Target, a bacteriohemerythrin from candidate division WOR-3 bacterium (possibly one domain of it): MKIEFTDELLTYVPEMDNQHKKLVELVNKVSDLLKLGDTKTAMDILSKELKAYVDTHFDAEEKFMESIGFPKLESHRKIHEAFKKQVYEYVNSLKEGDIEAFREALSLTWSWLFNHIATVDKDYGIFAKEKGLI
Starting binder, a 90-residue minibinder: SRLRRAKIRYLKLLKLGLRIADFYKESLKIIGLESEAIKKNYKEFKKTQKKIAKKLEKALEEDDDEDDEEEEKELDKDIEEIIKAFRKAV

Predicted starting complex, target first:
């Protein structure tokens, strides 16, 4: 089973869409490892790549939103801060091999695709198009 | 129309949500963490998702009626319902 990067995940901002593709690739990579029975590698990959995602993507995305004068920038920053805090709470537990932390990190990551990327992040792309910036 | 485009977008979003919920449930089954609560919440999400998707598909077949404020409010309420069910399931 594979999540494809299709229209419902697009913001139409190329740099942001490329970064969102990396999260989809992470999700599919974790699934493939689980299907192979390599749960340990799946946990290690999720820990490392999810941390890298929140350490780099949120700053880039917030800078983009600032550059276009996006009105909801501050509420978006708060959402990012809360998600980043949750990711950091799970990183050490994943390194320790905590399977319940893995379940929660899966929930957090899979939910982010639906609840945030497919829904919330589209708003800045729509705003940018309406202003003629993209 | 604007309302028609929103219905199409939401139908695609509902399909993505089901695929993610299936993916999450399968992953938990593999690692032995698929609880009865997870199975129950998945079933409730799937039922809600099917109901709303079928409603949207029917509305799209009945063609481009003009934009309707009451229909738009009902659409928004349906989307809030599916988001709530998704949060319980995933």
């Amino acid at each position: 089973m594979k999540i494809e990067f299709t229209d419902e995940l697009l913001t139409y901002v190329p740099e942001m869409d490329n970064q969102h593709k990396k999260l989809v690739e992470l999700v599919n990579k974790v699934s493939d490892l689980l299907k192979l029975g390599d749960t340990k590698t799946a946990m290690d990959i999720l820990s490392k790549e999810l941390k890298a995602y929140v350490d780099t993507h949120f700053d880039a995305e917030e800078k983009f939103m600032e550059s276009i004068g996006f009105p909801k920038l501050e509420s978006h920053r708060k959402i990012h801060e809360a998600f980043k805090k949750q990711v950091y709470e799970y990183v050490n537990s994943l390194k320790e091999g905590d399977i319940e932390a893995f379940r929660e990190a899966l929930s957090l990551t899979w939910s982010w695709l639906f609840n945030h990327i497919a829904t919330v992040d589209k708003d800045y792309g729509i705003f940018a198009k309406e202003k003629g910036l993209i | 129309s604007r309302l028609r485009r929103a219905k199409i977008r939401y139908l695609k979003l509902l399909k993505l949500g089901l695929r993610i919920a299936d993916f999450y449930k399968e992953s938990l089954k593999i690692i032995g963490l698929e609880s009865e609560a997870i199975k129950k919440n998945y079933k409730e999400f799937k039922k809600t998702q099917k109901k709303i998707a079928k409603k949207l598909e029917k509305a799209l077949e009945e063609d481009d009626d003009e934009d309707d404020e009451e229909e738009e409010k009902e659409l928004d309420k349906d989307i809030e319902e599916i988001i709530k069910a998704f949060r319980k399931a995933v």

The site on the target is a groove of mixed character. Its greasy part includes the target's Leu34, Ile99, Phe102, Leu106, Trp110, Leu113 and Phe114. Around it lie acidic Asp7 and Glu8, basic Arg103 and Lys122, and the loop at the chain start, Met1 to Ile3. The binder covers it mainly with helix 1, which holds positions 9 to 31 below. Helix 3 adds Phe86 and Arg87, and Val90 ends the chain. Every structure and every binding effect described here is computed; none has been measured in a laboratory.

Round 1. Three changes go into the starting binder together: Arg9→Lys, Leu28→Thr and Val90→Thr. Arg9 lies against the target's Lys122, Leu28 against Arg103, and Val90 against Trp110 and Ser111, with its backbone hydrogen-bonded to Ser107. How does the trio fare?
Prediction: The modelled interaction gets weaker, and the starting binder stays the running best. Thr90 keeps the backbone bond and adds a hydrogen bond to Ser111, but loses Trp110. Lys9 only grazes Lys122, while Thr28 still meets Arg103. Lost greasy contact may be the cause, though the three effects cannot be separated.

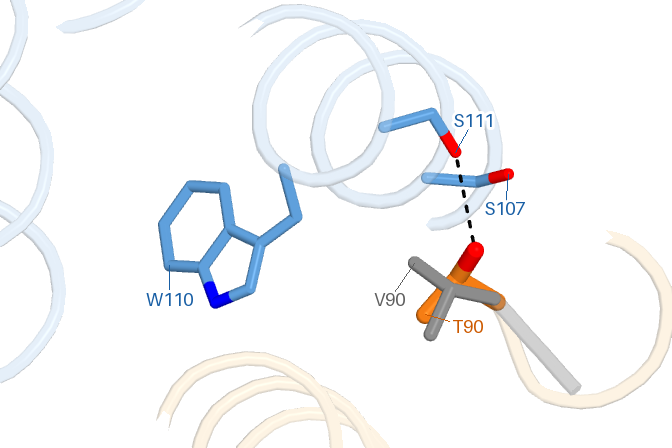
Val90→Thr on the binder, near the target's Ser107, Trp110 and Ser111; old side chain gray, new one orange, target residues blue. Only one of the repeated predictions is pictured each time, with dashes for its possible hydrogen bonds; the description keeps to bonds found in a majority of the models.

Round 2. Ile20→Thr, Phe23→Ile and Tyr24→Arg are made at once in helix 1. Ile20 sits on the target's Trp110, Leu113 and Phe114; Phe23 spans Met1, Ile3, Val27, Ser31 and Trp110; Tyr24 covers Leu106, Ser107 and Trp110. What becomes of the interface?
Prediction: It gets much weaker in the model, so none of the three is kept. The binder is no longer placed reliably, leaving no new contacts to read. Putting polar Thr and charged Arg against a greasy surface probably hurts, but the shares are unknown.

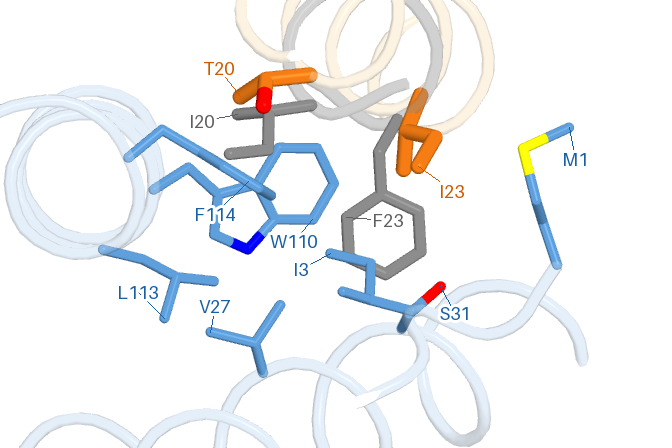
Phe23→Ile and Ile20→Thr, with the target's Met1, Ile3, Val27, Ser31, Trp110, Leu113 and Phe114.

Round 3. Now Ile20 changes alone: Ile20→Asn, at the same contact with the target's Trp110, Leu113 and Phe114. Does a polar side chain serve here?
Prediction: The modelled interaction gets weaker, and the running best is unchanged. Asn20 makes a hydrogen bond to the backbone of Trp110, and the binder's Phe23 gains Lys2, but the greasy contacts of Ile20 are gone. One hydrogen bond seems not to repay them.

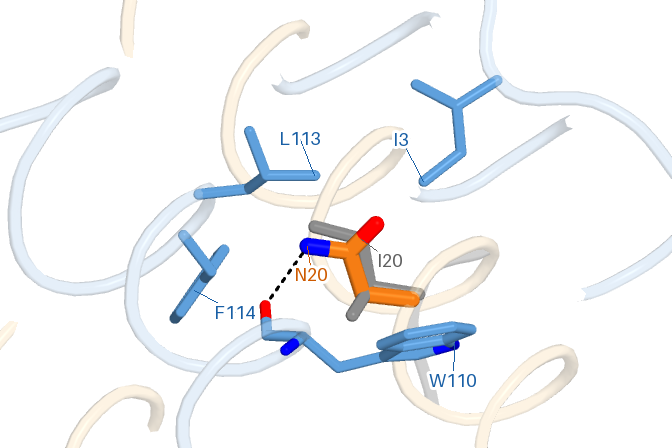
Ile20→Asn, with the target's Ile3, Trp110, Leu113 and Phe114.

Round 4. Phe23→Gln replaces a large aromatic ring that touches the target's Met1, Ile3, Val27, Ser31 and Trp110. What does the swap do?
Prediction: A stronger modelled interaction results, and Gln23 is carried forward. It hydrogen-bonds to the backbone of Met1 and to Asn28 and Trp110, while still touching Ile3, Ser31 and Trp110. The likely reason is that this spot offers polar partners that Phe cannot use.

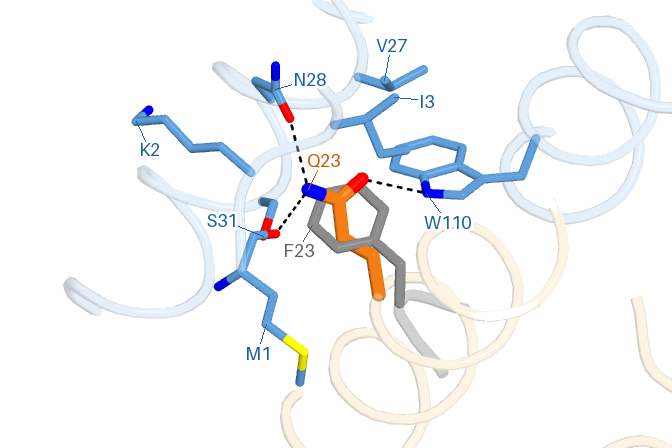
Phe23→Gln, with the target's Met1, Lys2, Ile3, Val27, Asn28, Ser31 and Trp110.

Round 5. Glu26→Asp, Leu28→Ser and Arg87→Gln arrive together. Glu26 has no lasting contact, Leu28 rests on the target's Arg103, and Arg87 grazes Asn115. Is the balance altered?
Prediction: The modelled interaction stays about as strong, and the running best stands. Ser28 hardly reaches Arg103, though the binder's Ile31 now does; positions 26 and 87 look much as before. Little contact was at stake, which may be why little moves.

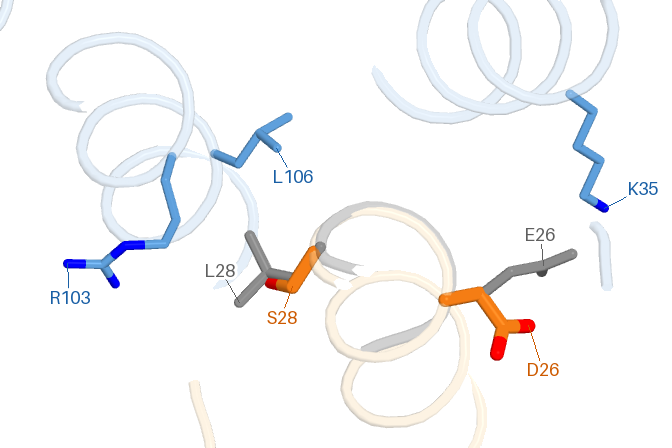
Leu28→Ser and Glu26→Asp, with the target's Lys35, Arg103 and Leu106.

Round 6. Helix 1 takes three changes, Arg9→Tyr, Gly17→Ser and Ile31→Val. Arg9 meets the target's Lys122, Gly17 skims Phe114, and Ile31 fills in against Ile99 and Phe102. Can the helix absorb them?
Prediction: The model has it bind much more weakly, and all three are dropped. Tyr9 now contacts Glu96, Asp98 and Ala101, Val31 only skims Lys72 and Val120, and Lys12 loses its salt bridge with Asp7. The contacts have moved to other parts of the target, but they don't show which change is responsible.

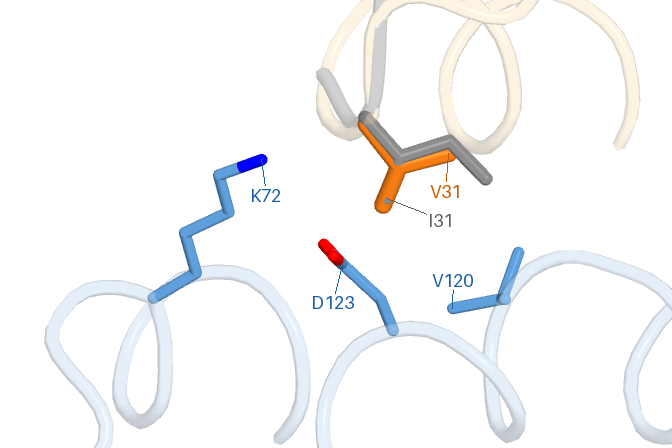
Ile31→Val, the old binder laid onto the new pose, with the target's Lys72, Val120 and Asp123.

Round 7. Arg87→Asn is made alone in helix 3, where Arg87 just grazes the target's Asn115. Does the shorter, uncharged side chain matter?
Prediction: The modelled interaction gets stronger, and Asn87 joins Gln23 in the running best. Asn87 hydrogen-bonds to Asn115, although the neighboring Phe86 lets go of that residue. A matched polar pair plausibly outdoes a loose contact.

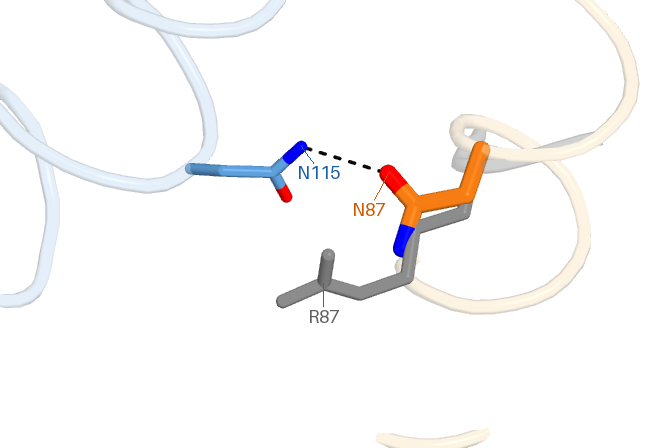
Arg87→Asn, with the target's Asn115.

Round 8. Gln23→Phe restores the starting residue while Asn87 stays. Gln23 has hydrogen bonds to the target's Met1 backbone, Asn28 and Trp110. Which residue does the site prefer now?
Prediction: With Phe, the modelled interaction is weaker, so Gln23 remains. Phe23 touches more residues, among them Met1, Lys2 and Val27, but forms no hydrogen bonds, and Val90 loses Trp110 and Ser111. This agrees with round 4: polar bonds appear to count for more here than extra greasy contact.

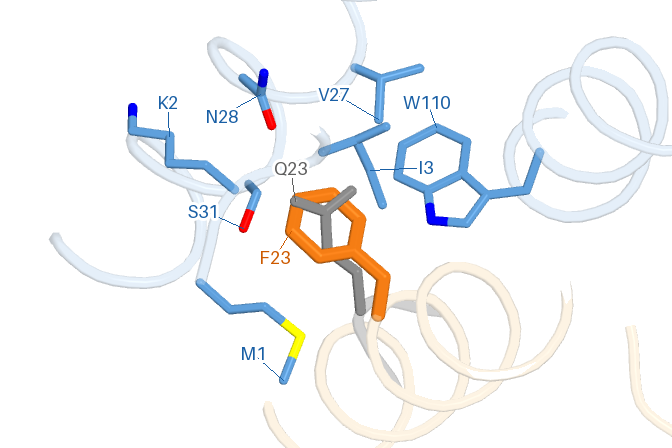
Gln23→Phe, with the target's Met1, Lys2, Ile3, Val27, Asn28, Ser31 and Trp110.

Round 9. Lys12→Arg swaps one positive side chain for another. Lys12 forms a salt bridge with the target's Asp7 and lies against Glu8. Is there a difference?
Prediction: Hardly any; the modelled strength is about the same and Lys12 stays. Arg12 keeps the salt bridge but not the contact with Glu8. The retained charge pairing probably explains the even result.

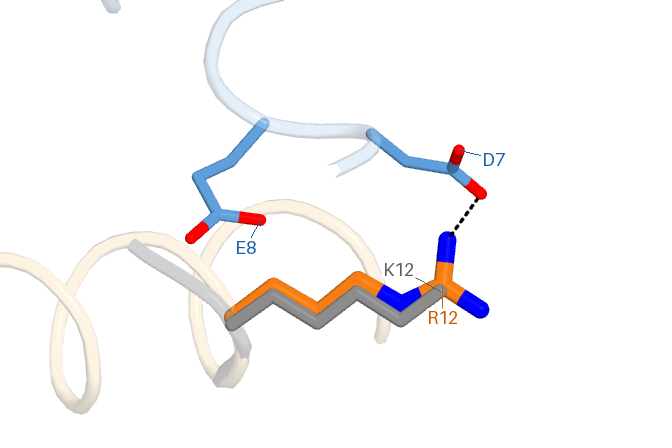
Lys12→Arg, with the target's Asp7 and Glu8.

Round 10. Leu13→Ser, Ile31→Val and Phe86→Ile are combined. Leu13 touches the target's Phe114 and Thr119, Ile31 touches Ile99 and Phe102, and Phe86 touches Ser111 and Phe114. Does the binder hold its place?
Prediction: The modelled interaction gets much weaker, and the running best is untouched. No dependable placement emerges, so there are no new contacts to report. All three changes shrink a greasy side chain, a likely common cause, but no single one can be blamed.

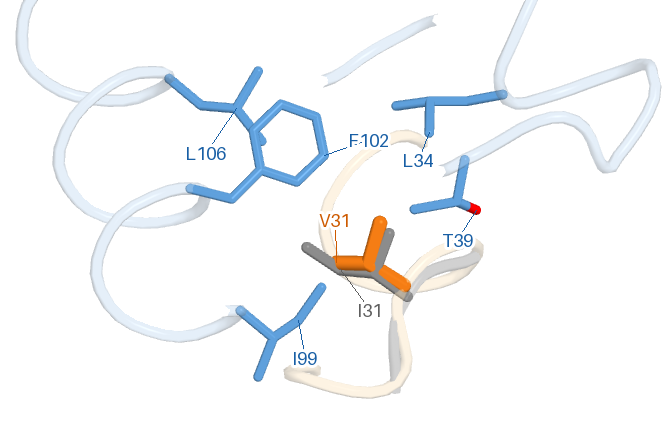
Ile31→Val, the variant laid onto the earlier design's pose, with the target's Leu34, Thr39, Ile99, Phe102 and Leu106.

Round 11. Lys12→His, Ser27→Gln and Ile31→Leu come as a set. Lys12 pairs with the target's Asp7 and touches Glu8, Ser27 just brushes Leu34 and Leu106, and Ile31 sits on Ile99 and Phe102. What does the set bring?
Prediction: A stronger modelled interaction, and all three are carried forward. Gln27 hydrogen-bonds to Ser31 and Trp110 and covers Leu34 and Leu106; Leu31 keeps its old contacts; His12 keeps Glu8 but gives up the salt bridge. The longer Gln27 gains the most contact, though the credit cannot be divided.

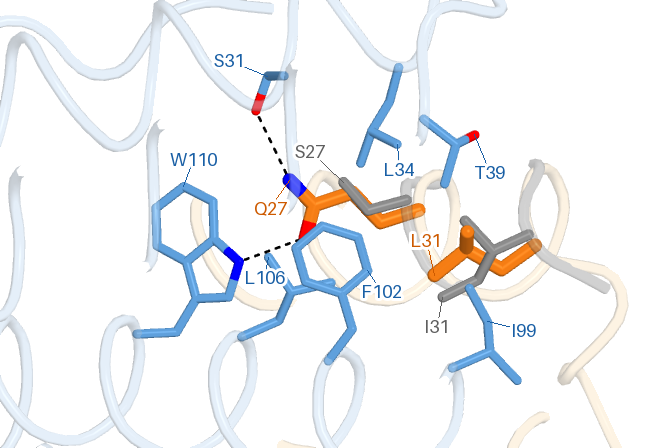
Ile31→Leu and Ser27→Gln, with the target's Ser31, Leu34, Thr39, Ile99, Phe102, Leu106 and Trp110.

Round 12. Leu16→Lys puts a charge where Leu16 lies against the target's Glu8 and Leu9. Does nearby acid welcome it?
Prediction: The modelled interaction gets much weaker, and Leu16 stays. Yet Lys16 gains a salt bridge with Glu8 and hydrogen bonds to Thr6 and the Glu4 backbone, so the contacts alone do not explain the loss. A cost for placing charge beside greasy Leu9 is one possibility.

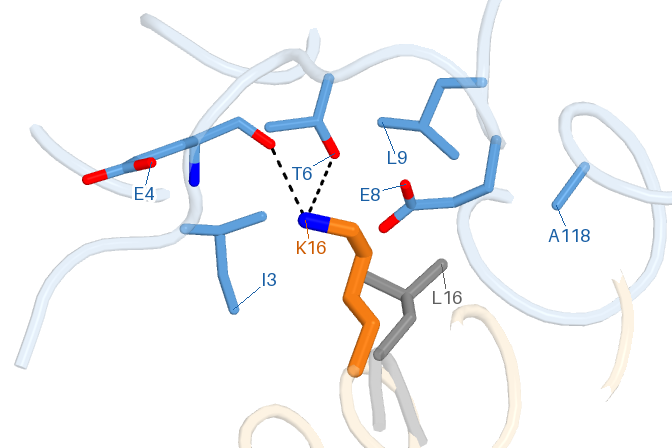
Leu16→Lys, with the target's Ile3, Glu4, Thr6, Glu8, Leu9 and Ala118.

Round 13. Tyr24→Glu removes an aromatic ring that covers the target's Leu106, Ser107 and Trp110 and hydrogen-bonds to Arg103. Can an acid stand in?
Prediction: Much weaker, says the model, and Tyr24 is retained. The binder shifts, and Glu24 reaches only Trp110, with a hydrogen bond. The small, charged group probably cannot replace the ring's broad contact.

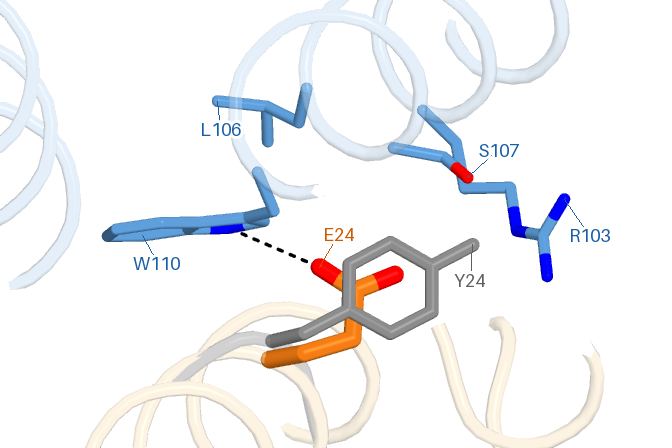
Tyr24→Glu, with the target's Arg103, Leu106, Ser107 and Trp110.

Round 14. Arg9→Met, His12→Tyr and Gln27→Phe enter together. Arg9 touches the target's Lys122, His12 touches Glu8, and Gln27 bonds to Ser31 and Trp110 while covering Leu34 and Leu106. Do greasier side chains help?
Prediction: The modelled interaction gets much weaker, and none is adopted. The binder shifts: Met9 meets Phe5, Leu9 and Ile117, Tyr12 meets Leu9 and Val24, and Phe27 meets Leu34 and Thr39. Phe27 cannot make Gln27's hydrogen bonds, a probable part of the loss, but the changes are not separable.

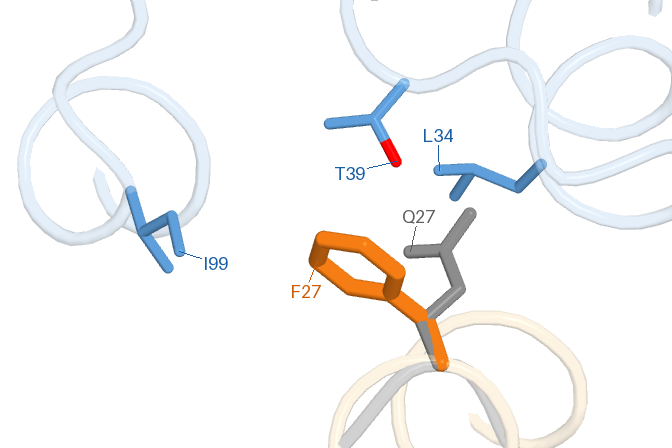
Gln27→Phe, the old binder laid onto the new pose, with the target's Leu34, Thr39 and Ile99.

Round 15. Leu16→Phe, Arg19→Gln and Leu31→Trp are tried as one. Leu16 touches the target's Glu8 and Leu9, Arg19 touches Met1 and pairs with Glu8, and Leu31 touches Ile99 and Phe102. Is there room for the rings?
Prediction: The modelled interaction gets much weaker, leaving the running best in place. Phe16 reaches Ile3, Leu9, Leu113 and Ala118, and Trp31 adds Leu34 and Thr39, but Gln19 loses the salt bridge. More greasy contact does not rescue the set; the lost charge pairing may contribute.

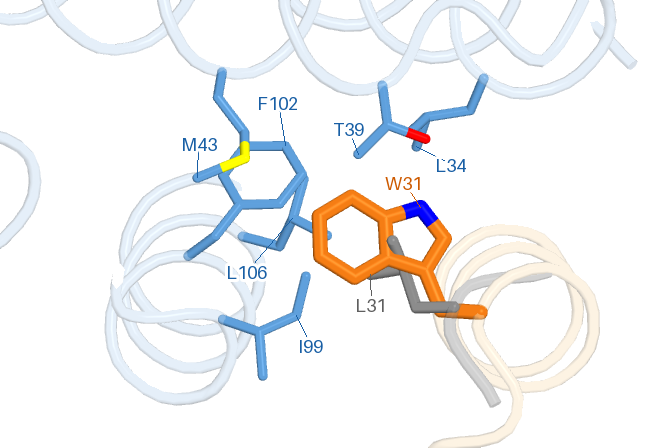
Leu31→Trp, with the target's Leu34, Thr39, Met43, Ile99, Phe102 and Leu106.

Round 16. Gln27→Trp is made alone, at the residue that bonds to the target's Ser31 and Trp110 and covers Leu34 and Leu106. Does bulk pay?
Prediction: No; the modelled interaction gets much weaker and Gln27 stays. Trp27 keeps the bond to Ser31 but loses the one to Trp110 and the contact with Leu106. Its neighbors Tyr24 and Ile30 also lose contacts, suggesting that the side chain is too large here.

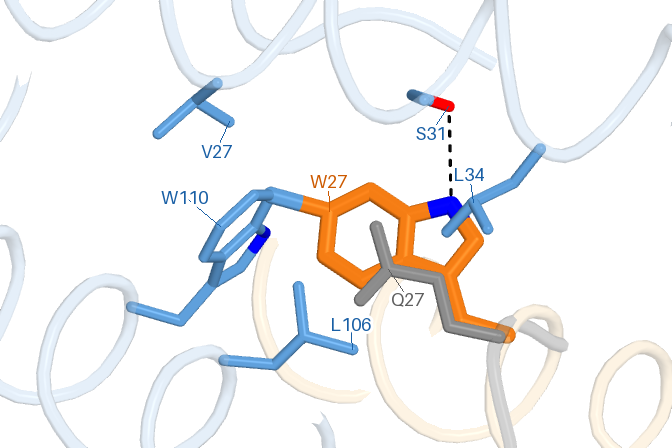
Gln27→Trp, with the target's Val27, Ser31, Leu34, Leu106 and Trp110.

Round 17. Arg9→Glu reverses the charge of a residue lying against the target's Lys122. Does the opposite sign matter?
Prediction: The modelled strength is about the same, and Arg9 is kept. Glu9 finds no lasting partner, and Leu16 loses Leu9. The contact of Arg9, between two positive side chains, was probably worth little.

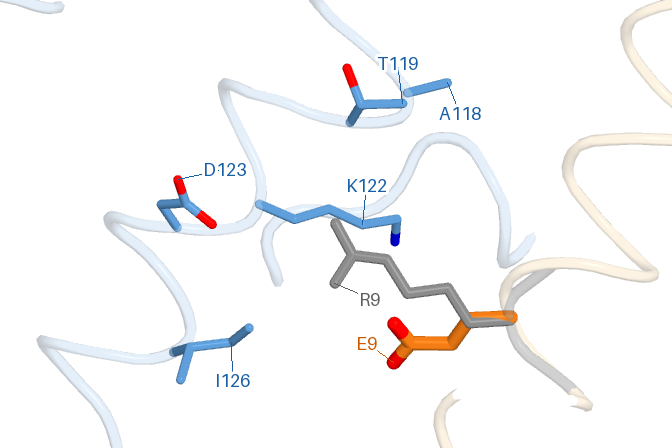
Arg9→Glu, with the target's Ala118, Thr119, Lys122, Asp123 and Ile126.

Round 18. Gln27→Pro puts a rigid residue in helix 1, replacing the bonds to the target's Ser31 and Trp110 and the cover over Leu34 and Leu106. Can the helix take it?
Prediction: The modelled interaction gets much weaker, and Gln27 remains. Pro27 touches only Leu34, Tyr24 loses its bond to Arg103, and Leu31 loses Ile99. Proline generally disrupts a helix, and it has no polar side chain to replace Gln's.

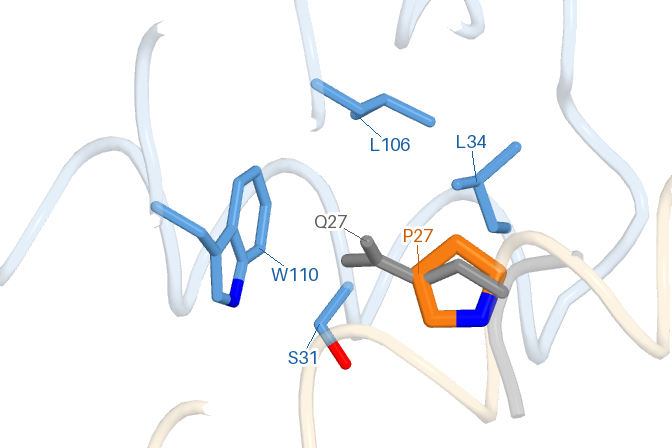
Gln27→Pro, with the target's Ser31, Leu34, Leu106 and Trp110.

The overall best is the running best from round 11, which carries Lys12→His, Phe23→Gln, Ser27→Gln, Ile31→Leu and Arg87→Asn: SRLRRAKIRYLHLLKLGLRIADQYKEQLKILGLESEAIKKNYKEFKKTQKKIAKKLEKALEEDDDEDDEEEEKELDKDIEEIIKAFNKAV
Its modelled interaction is much stronger than the starting binder's, and its interface is predicted with confidence.

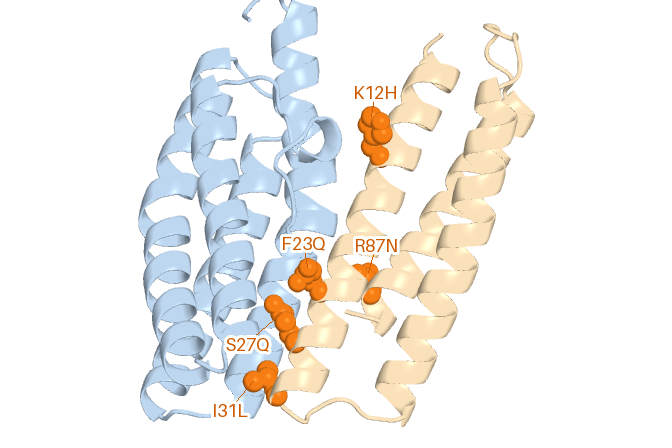
The whole final complex, target pale blue and binder pale orange, with the side chains that differ from the start as orange spheres.

What, then, does this target want from a binder? The predictions favor a helix with a greasy face and a few well-placed polar side chains. Position 20 wants Ile against Trp110 and Phe114, and position 16 wants Leu beside Leu9; polar Asn and charged Lys, each tested alone, do worse there. Position 24 wants the ring of Tyr, not Glu. Leu13, Leu31 and Phe86 also look worth keeping greasy, but their replacements were tested only in groups.

Polar side chains earn their place where the target offers partners. Gln at 23 beats Phe in both directions, and Asn at 87 beats Arg beside Asn115. At 27, Gln is favored over Trp and Pro; its edge over Ser rests on a grouped round. Positions 9 and 12 look more forgiving: Arg9→Glu and Lys12→Arg each change little.

What to avoid is charge in the greasy groove, proline in the middle of helix 1, and bulk at position 27. New contacts alone are no guarantee either: Lys16 gains several, and still the model disfavors it.